The starting design is an antibody Fv, made of a heavy and a light variable domain, modelled against a FeoA-like domain-containing ferrous iron transporter protein from Helicobacter. All structures and effects described here are computed, not measured. Residues are numbered sequentially along each chain.

Target sequence: MKLDTCEYNRSYKVTAINLEDIVAKERLASLGIVIGALITSLQTSAKKATISVQVHQTIIALRSEEARQIEVEPM

Starting design: VH: QVQLQESGPGLVKPSETLSLTCTVSGFSDDINFFSWIRQPPGKGLEWIGYIFSTGATNFHSPLKSRVTISVDTSKNQFSLKLSSVTAADTAVYYCAKVTLELSPSGLAILRFAYWGQGTLVTVSS VL: DIQMTQSPSSLSASVGDRVTITCRASENVNNNLAWYQQKQGKAPKLLLYAADKLEDGVPSRFSGSGSGTDYTLTISSLQPEDFATYFCQHLVRTPWTFGQGTKLEIK

Modelled complex:
């Protein structure tokens, strides 16, 4: 399933990161968003343009288009 | 004009549960992200935990086993319960709204922009 | 957990003085740092966020600087209403810990 469709306040494990842009992929990796990482979905903005997630103890804001390129599975 | 007001009993007996409510008015954005903070008399500030209006929470780990934070969006309220209190839990309790902005790196830019007045809760026999 | 250490713990100064308060984090906080002013008996008031961004309504005599682990709050010309306790806070990851505070007193 895709990160932008996750239930809130649940833990998921990243299974694939399908971004073609290598700079964006490296930026996500520097935030801890890599295959095998645990992510919790926190909130989506009212226009659904931005999703807030927790990785470890850090709050990260992603654009929804980036989140659609991240595949996850429930823990 | 976001405004926050704490309410609840000012005196709690040891071993009982401290229960506070924060009433929020004047919402101006679509992100509803809140926190509880406490300050023992004459001492520094201690972050207790946060809650998003979606129900997602996080707590300072020494308190995690005793803390519940909840939200009632229909009443524009969020609450704190702290169980099994001792004299060490005597403090002024504040509620705050957390403001979140995007950053180019993806790290959220956070700040506690709005605070309630605070309410003193004394734990005493 | 990231520890925040403020220096000095207290200082005395006169109206018109330039005042500098420092905050050191035990690890890099990537400029995710806020400064608050607290007057006795009142809630903290946000002054600065993201290390150097001034909150709306805060006088321009307040400024912030720093990076990595070392951050500074500066009051360029102290006013009578600035006598208070000042706190830094990091918000890079939970727990969002505060510094122990710096009490600024009239000389």
């Amino acid at each position: 399933m895709k990160l932008d469709t996750c239930e809130y306040n649940r833990s998921y494990k990243v299974t694939a990161i399908n971004l073609e842009d290598i700079v964006a992929k490296e930026r996500l990796a520097s935030l801890g968003i890599v295959i095998g990482a645990l992510i919790t979905s926190l909130q989506t903005s009212a226009k659904k343009a931005t999703i807030s997630v927790q990785v470890h103890q850090t709050i990260i804001a992603l654009r929804s288009e980036e989140a659609r390129q991240i595949e996850v599975e429930p823990m | 004009q976001v405004q926050l007001q704490e309410s609840g009993p000012g005196l709690v007996k040891p071993s009982e549960t401290l229960s506070l409510t924060c009433t929020v008015s004047g919402f101006s954005d679509d992100i509803n992200f809140f926190s509880w903070i406490r300050q023992p008399p004459g001492k520094g500030l201690e972050w207790i935990g946060y809650i998003f209006s979606t129900g997602a929470t996080n707590f300072h780990s020494p308190l995690k086993s005793r803390v519940t934070i909840s939200v009632d969006t229909s009443k524009n309220q969020f609450s704190l319960k702290l169980s099994s209190v001792t004299a060490a839990d005597t403090a002024v309790y504040y509620c705050a709204k957390v403001t979140l902005e995007l950053s180019p790196s993806g790290l959220a830019i956070l700040r506690f922009a709005y605070w309630g007045q605070g309410t003193l809760v004394t734990v005493s026999s | 957990d990231i520890q925040m250490t403020q220096s000095p713990s207290s200082l005395s100064a006169s109206v018109g003085d330039r005042v500098t308060i420092t905050c050191r984090a035990s690890e890099n906080v990537n400029n995710n740092l806020a400064w608050y002013q607290q007057k006795q008996g009142k809630a903290p008031k946000l002054l600065l966020y993201a290390a150097d961004k001034l909150e709306d309504g805060v006088p321009s005599r307040f400024s912030g600087s720093g990076s990595g682990t070392d951050y500074t709050l500066t009051i360029s010309s102290l006013q009578p209403e600035d006598f208070a306790t000042y706190f830094c806070q990091h918000l890079v990851r939970t727990p969002w810990t505060f510094g122990q505070g710096t009490k600024l007193e009239i000389k």

The Fv sits mainly on the target's strands. In CDR-H3, heavy Gly106 and Ala108 form backbone hydrogen bonds with target Ala61 and Ile59. Heavy Phe33, Tyr50 and Phe52 and light Trp96 also gather around target Ile59. CDR-H2 covers target Leu42 and Gln43, CDR-H1 reaches the loop at target Ser45 and Ala46, and CDR-L3 meets target Gln57.

## Heavy T54S + L102F

In our computational screen, heavy T54S + L102F is predicted to strengthen binding. In CDR-H2, heavy Ser54 keeps the threonine's packing on target Tyr8 and Gln43 and its hydrogen bond to the target Leu42 backbone, while its own backbone gains a bond to target Gln43. In CDR-H3, heavy Phe102 lies against target Ile60 and Ala61, where leucine met Thr50 and Ala61. Heavy Thr57 and Asn58 gain hydrogen bonds to target Asn9 and Gln54, although light Thr94 loses one to target Gln57. Either replacement could be responsible, and both are carried forward.

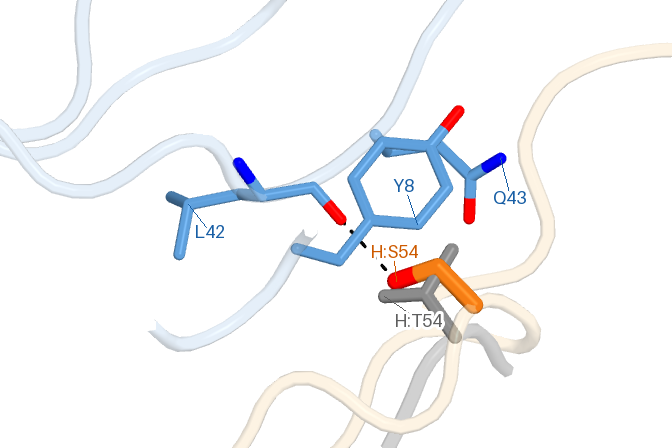
Heavy T54S beside target Tyr8, Leu42 and Gln43, with the old side chain gray, the new one orange and target residues blue. These views use one predicted model apiece and draw its polar contacts as dashes; a bond that most other predictions lack is treated as absent in the text.

## Heavy D29E + Y50R

Upon heavy D29E + Y50R, the complex is predicted to form far less readily than with the best design so far. Heavy residue 29, in CDR-H1, only grazes target Ala46 in either form. In CDR-H2, heavy Arg50 preserves the tyrosine's hydrogen bond to target Gln54 but gives up its packing on target Ile59, and heavy Asn58 loses its bond to target Gln54. Trading an aromatic ring for a charge beside a hydrophobic residue seems the likelier cause. The pair is discarded.

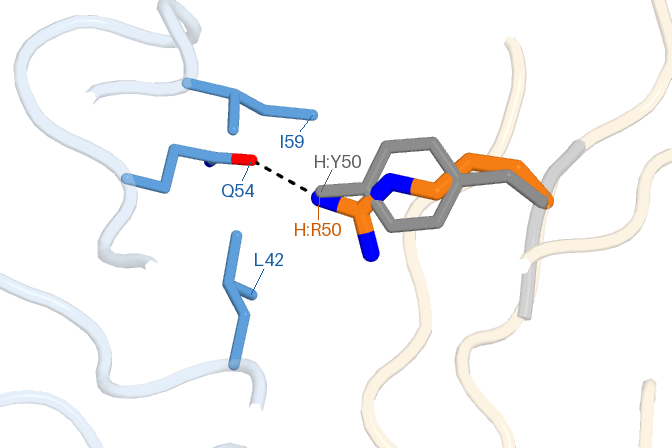
Heavy Y50R with target Leu42, Gln54 and Ile59.

## Heavy S54D

It would seem from the prediction that heavy S54D leaves affinity for the target much lower. The serine donates a hydrogen bond to the target Leu42 backbone, which a charged aspartate could not do. The mutant cannot be placed reliably on the target, however, so this explanation rests on chemistry alone. Serine stays.

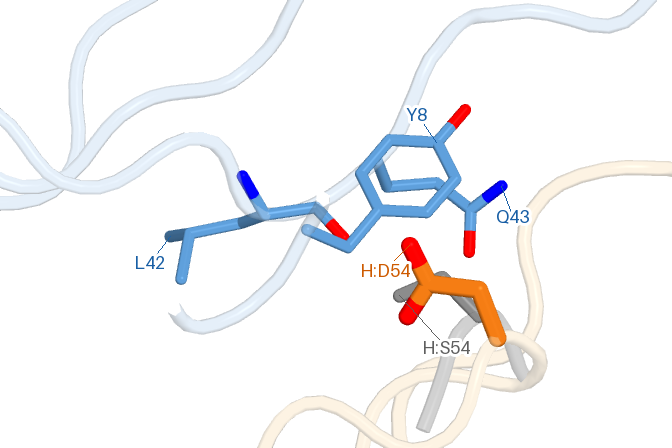
Heavy S54D, laid onto the earlier design's pose, with target Tyr8, Leu42 and Gln43.

## Heavy F102R

As a result of heavy F102R, predicted affinity increases. Where phenylalanine offered only packing on target Ile60 and Ala61, arginine lies along target Ala61 and Arg63, hydrogen-bonds to the Ala61 backbone and forms a salt bridge with target Glu66. These polar interactions apparently outweigh both the nearby positive charges of target Arg27 and Arg63 and the loss of the bond from heavy Thr57 to target Asn9. This mutant becomes the best design so far.

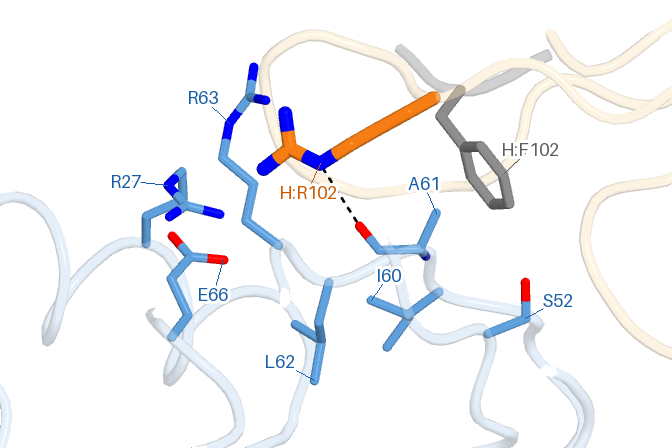
Heavy F102R among target Arg27, Ser52, Ile60, Ala61, Leu62, Arg63 and Glu66.

## Heavy S54Y + light R93L

Against the target, the heavy S54Y + light R93L mutant is predicted to perform worse than the best design so far. Light residue 93, in CDR-L3, rests on target Gln57 either way. Heavy Tyr54 contacts target Tyr8 and Gln43 but lacks the serine's hydrogen bonds to target Leu42 and Gln43. Heavy Ser53, Ala56 and Asn58 also lose contacts, despite bonds gained by heavy Asp30 and light Thr94. The bulky ring may unsettle CDR-H2, and neither replacement is kept.

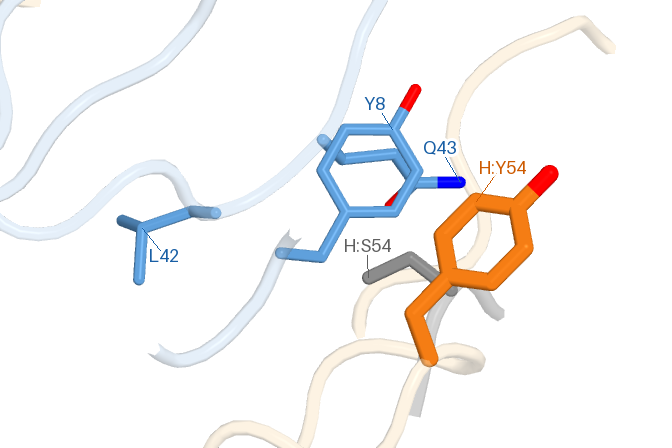
Heavy S54Y with target Tyr8, Leu42 and Gln43.

## Heavy R102I

In our computational screen, heavy R102I is predicted to weaken binding. Isoleucine touches only target Ala61, forfeiting the backbone hydrogen bond, the packing on target Arg63 and the salt bridge to target Glu66. Neither relief from like charges nor added packing by heavy Asp30 makes up the difference. The site appears to reward polar reach over hydrophobic bulk, and arginine remains.

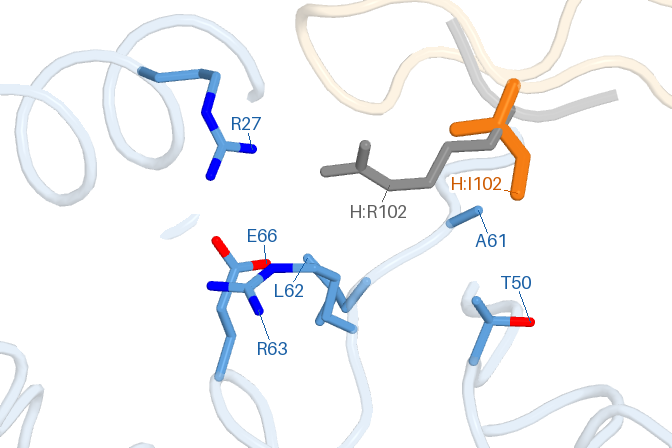
Heavy R102I with target Arg27, Thr50, Ala61, Leu62, Arg63 and Glu66.

## Heavy L100N + A108Y

Upon heavy L100N + A108Y, both in CDR-H3, the modelled complex forms far less readily. Heavy Leu100 brushes target Ser52, Ile59 and Ala61, whereas asparagine makes no lasting contact. Heavy Tyr108 hydrogen-bonds to target Ser52 and packs more widely than alanine, on target Ser52, Ile59, Ile60 and Ala61, but the backbone bond to Ile59 disappears. Extra side-chain contact may be a poor substitute for backbone pairing with this strand, though losing the leucine could also matter. Both are dropped.

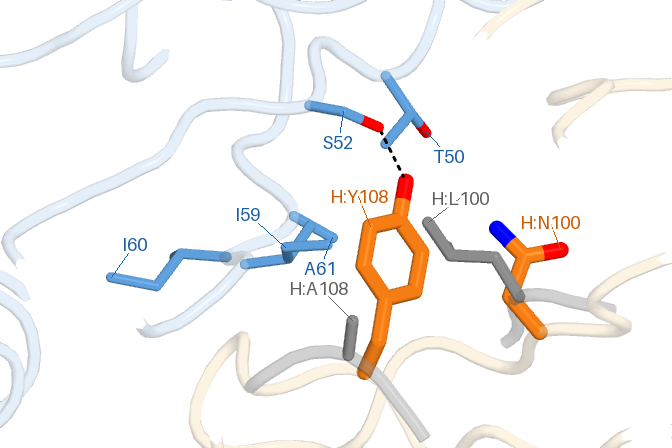
Heavy A108Y and L100N with target Thr50, Ser52, Ile59, Ile60 and Ala61.

## Heavy S54D + L107T

It would seem that heavy S54D + L107T leaves predicted affinity much lower. Heavy Thr107, in CDR-H3, touches helical target Leu31 just as leucine does. Heavy Asp54 sits against target Tyr8 and Gln43 without either of the serine's hydrogen bonds. Heavy Ser53 and Arg102 also lose bonds to target Gln43 and Ala61, respectively. Since S54D alone carries a large penalty, the aspartate could account for this result, and the pair is set aside.

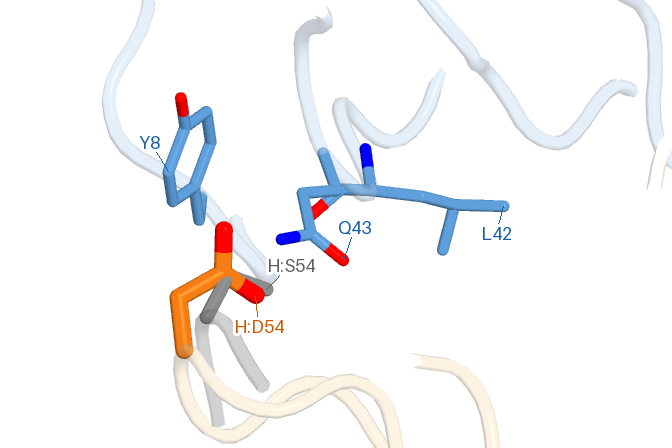
Heavy S54D with target Tyr8, Leu42 and Gln43.

## Heavy Y50F + G55S

As a result of heavy Y50F + G55S, computed affinity decreases sharply. Heavy Phe50 still packs on target Ile59 but has no hydroxyl for target Gln54. Heavy residue 55 stays at the fringe of target Asn9, while heavy Ser53, Ser54 and Asn58 each lose a hydrogen bond. The missing hydroxyl may be to blame, or glycine may permit a CDR-H2 turn that serine strains. Neither replacement is retained.

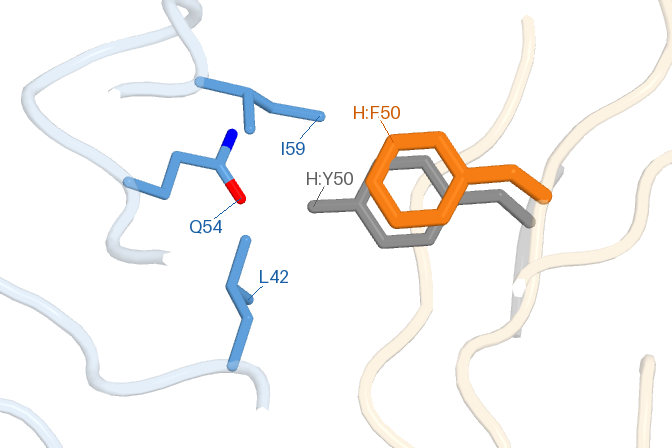
Heavy Y50F with target Leu42, Gln54 and Ile59.

## Heavy F33Y + L110N

Against the target, the heavy F33Y + L110N mutant is predicted to do worse than the best design so far. In CDR-H1, heavy Phe33 packs on target Ile59, which tyrosine scarcely reaches. Heavy residue 110, in CDR-H3, is marginal to Ile59 before and after. Heavy Ile31, Ser53 and Ser54 lose contacts with target Gln43, while light Thr94 regains a bond to target Gln57. Both replacements add polarity near a hydrophobic side chain, which may explain the decline, and both are left behind.

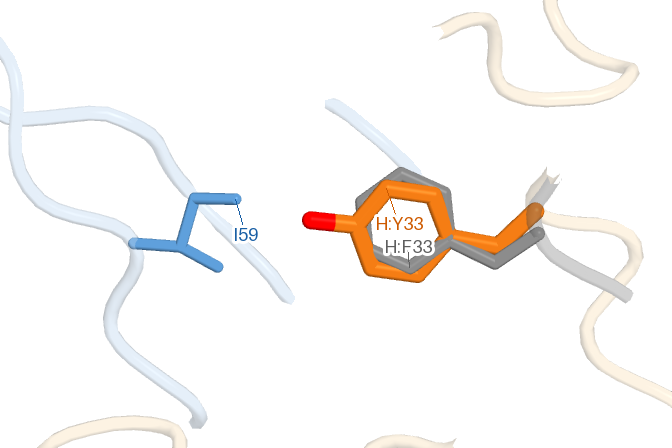
Heavy F33Y beside target Ile59.

## Heavy F52R

In our computational screen, heavy F52R is predicted to weaken binding greatly. The CDR-H2 phenylalanine spans target Leu42, Gln43 and Ile59. Arginine keeps only the Gln43 packing and adds a hydrogen bond to target Ser52. That bond seems not to repay the loss of two hydrophobic partners, so phenylalanine stays.

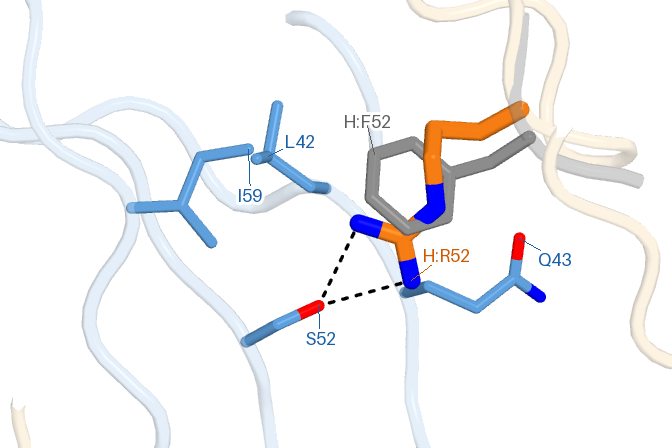
Heavy F52R with target Leu42, Gln43, Ser52 and Ile59.

## Heavy F33L + S54M

Upon heavy F33L + S54M, the complex is expected to form less readily. Heavy Leu33 loses the ring's contact with target Ile59 and finds no other. Heavy Met54 lies on target Tyr8 and Gln43 without the serine's hydrogen bonds, and heavy Asn58 releases target Gln54. Either the shorter reach at one site or the missing hydroxyl at the other could be costly. The mutant is not pursued.

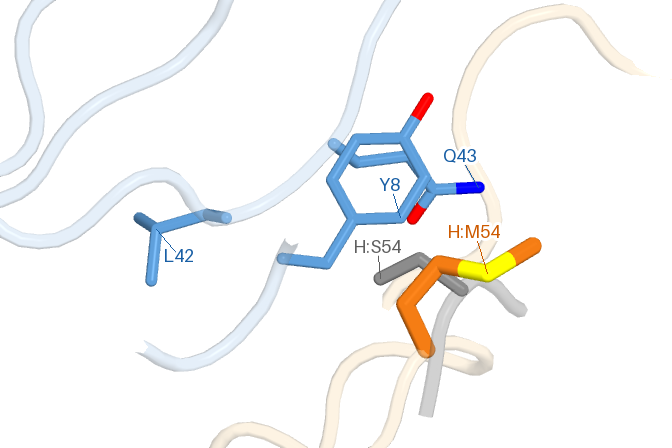
Heavy S54M with target Tyr8, Leu42 and Gln43.

## Heavy S53D + T99I

It would seem that heavy S53D + T99I leaves predicted affinity higher. In CDR-H2, heavy Asp53 keeps the serine's backbone bond to target Gln43 but loses the side-chain one. Heavy residue 99, in CDR-H3, has no persistent target contact in either form. Heavy Asp30 gains packing on target Ser45 and Lys47 and a bond to the Lys47 backbone, while heavy Ile31 leaves target Gln43. The replaced residues' own contacts do not explain the gain, which may reflect a resettling of CDR-H1. Both are carried forward.

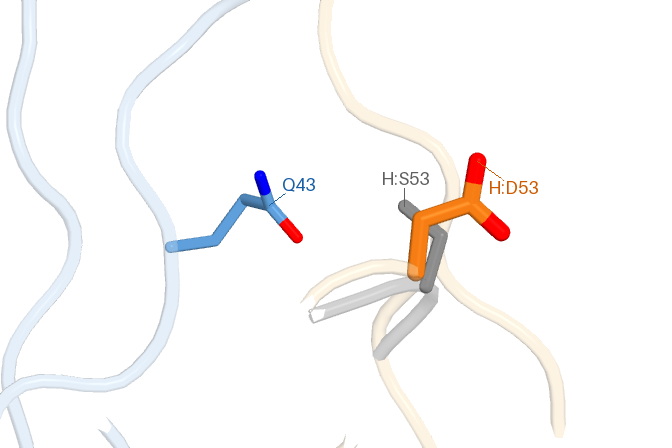
Heavy S53D beside target Gln43.

## Heavy Y50E

As a result of heavy Y50E, predicted affinity falls steeply. Glutamate loses the tyrosine's hydrogen bond to target Gln54 and only skims target Ile59. Heavy Asp30 also loses contacts with target Ser45, Ala46 and Lys47, although light Thr94 gains a bond to target Gln57. This single replacement suggests that a shorter, charged side chain can fill neither of the tyrosine's roles. Tyrosine is retained.

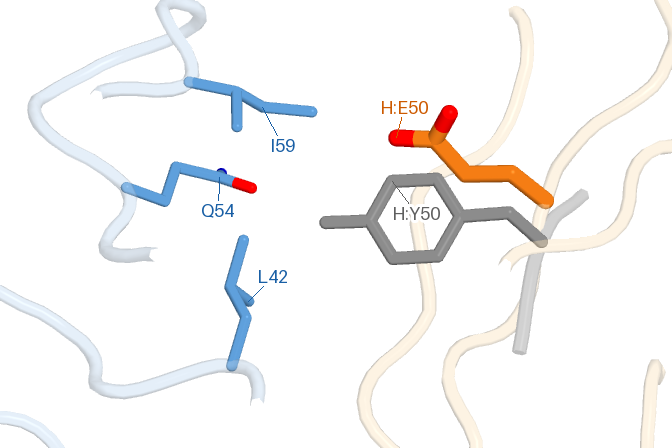
Heavy Y50E with target Leu42, Gln54 and Ile59.

## Heavy Y50V + L100R

Against the target, the heavy Y50V + L100R mutant is predicted to fare far worse than the best design so far. No dependable pose emerges, so its contacts are unknown. Valine lacks the ring and hydroxyl that heavy Tyr50 offers target Ile59 and Gln54, and arginine would bring a charge to where heavy Leu100 borders target Ile59 and Ala61. Either could hurt, and neither is kept.

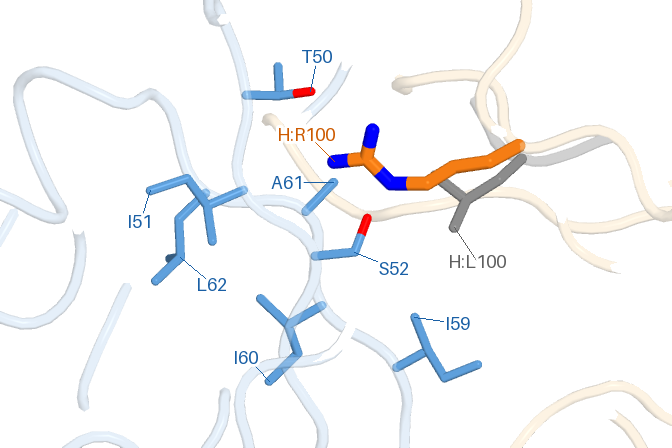
Heavy L100R, laid onto the earlier design's pose, with target Thr50, Ile51, Ser52, Ile59, Ile60, Ala61 and Leu62.

## Heavy P104W + light W96F

In our computational screen, heavy P104W + light W96F is predicted to leave binding about unchanged. Heavy residue 104, in CDR-H3, hardly meets target Arg27 as proline or tryptophan. In CDR-L3, light Phe96 retains little of the tryptophan's packing on target Ile59, and light Val92 loses a backbone bond to target Thr58. These contacts may be dispensable, unless the replacements offset each other. The best design so far stands.

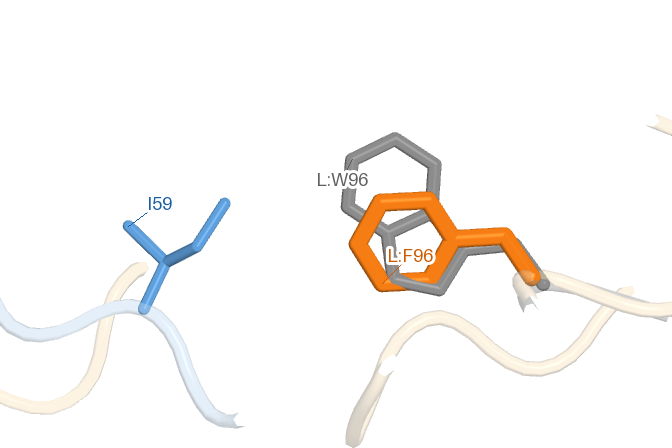
Light W96F beside target Ile59.

## Heavy S105Y

Upon heavy S105Y, the modelled complex forms less readily. This CDR-H3 residue keeps its backbone hydrogen bond to target Arg27, in a helix, and the new ring adds packing on the same arginine. The contacts therefore do not explain the decline. Serine remains.

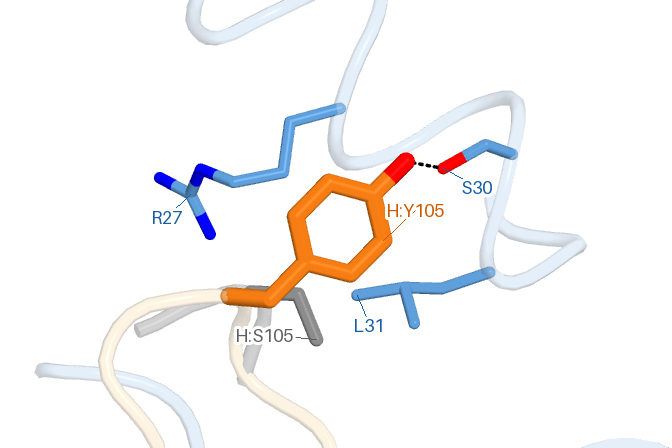
Heavy S105Y with target Arg27, Ser30 and Leu31.

## The final design

The best design overall carries heavy S53D + T54S + T99I + L102R, with the light chain unchanged. It is predicted to bind far better than the starting design, and its interface is modelled with confidence.

Final design: VH: QVQLQESGPGLVKPSETLSLTCTVSGFSDDINFFSWIRQPPGKGLEWIGYIFDSGATNFHSPLKSRVTISVDTSKNQFSLKLSSVTAADTAVYYCAKVILERSPSGLAILRFAYWGQGTLVTVSS VL: DIQMTQSPSSLSASVGDRVTITCRASENVNNNLAWYQQKQGKAPKLLLYAADKLEDGVPSRFSGSGSGTDYTLTISSLQPEDFATYFCQHLVRTPWTFGQGTKLEIK

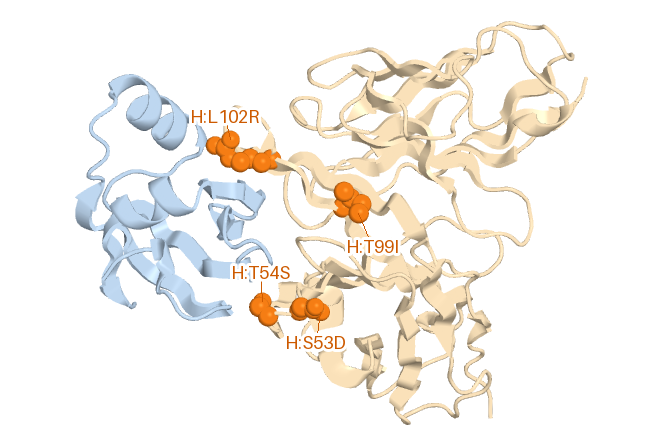
The whole final complex, with the target pale blue, the binder pale orange and side chains that differ from the start as orange spheres.

## What the target asks of a binder

The predictions favor hydrophobic packing around target Leu42 and Ile59, bordered by hydrogen bonds. Heavy Tyr50 appears to need both ring and hydroxyl, to serve target Ile59 and Gln54 together, and phenylalanine is preferred at heavy 52. Phenylalanine at heavy 33 and a small residue at heavy 108, which pairs with the target backbone, are also favored, though only paired replacements test them.

Heavy 54 suits a small hydroxyl side chain that can bond to the target Leu42 backbone. Heavy 102 suits arginine, which reaches target Glu66 and the Ala61 backbone despite neighboring positive charges. Heavy Asp53 and Ile99 are favored as a pair, with their separate contributions unknown.

The predictions argue against charge at heavy 50 or 52, aspartate at heavy 54, tyrosine at heavy 105 and, less certainly, bulky side chains at heavy 54 and 108. Added contact appears to be of little use on this target when it costs existing hydrogen bonds or hydrophobic packing.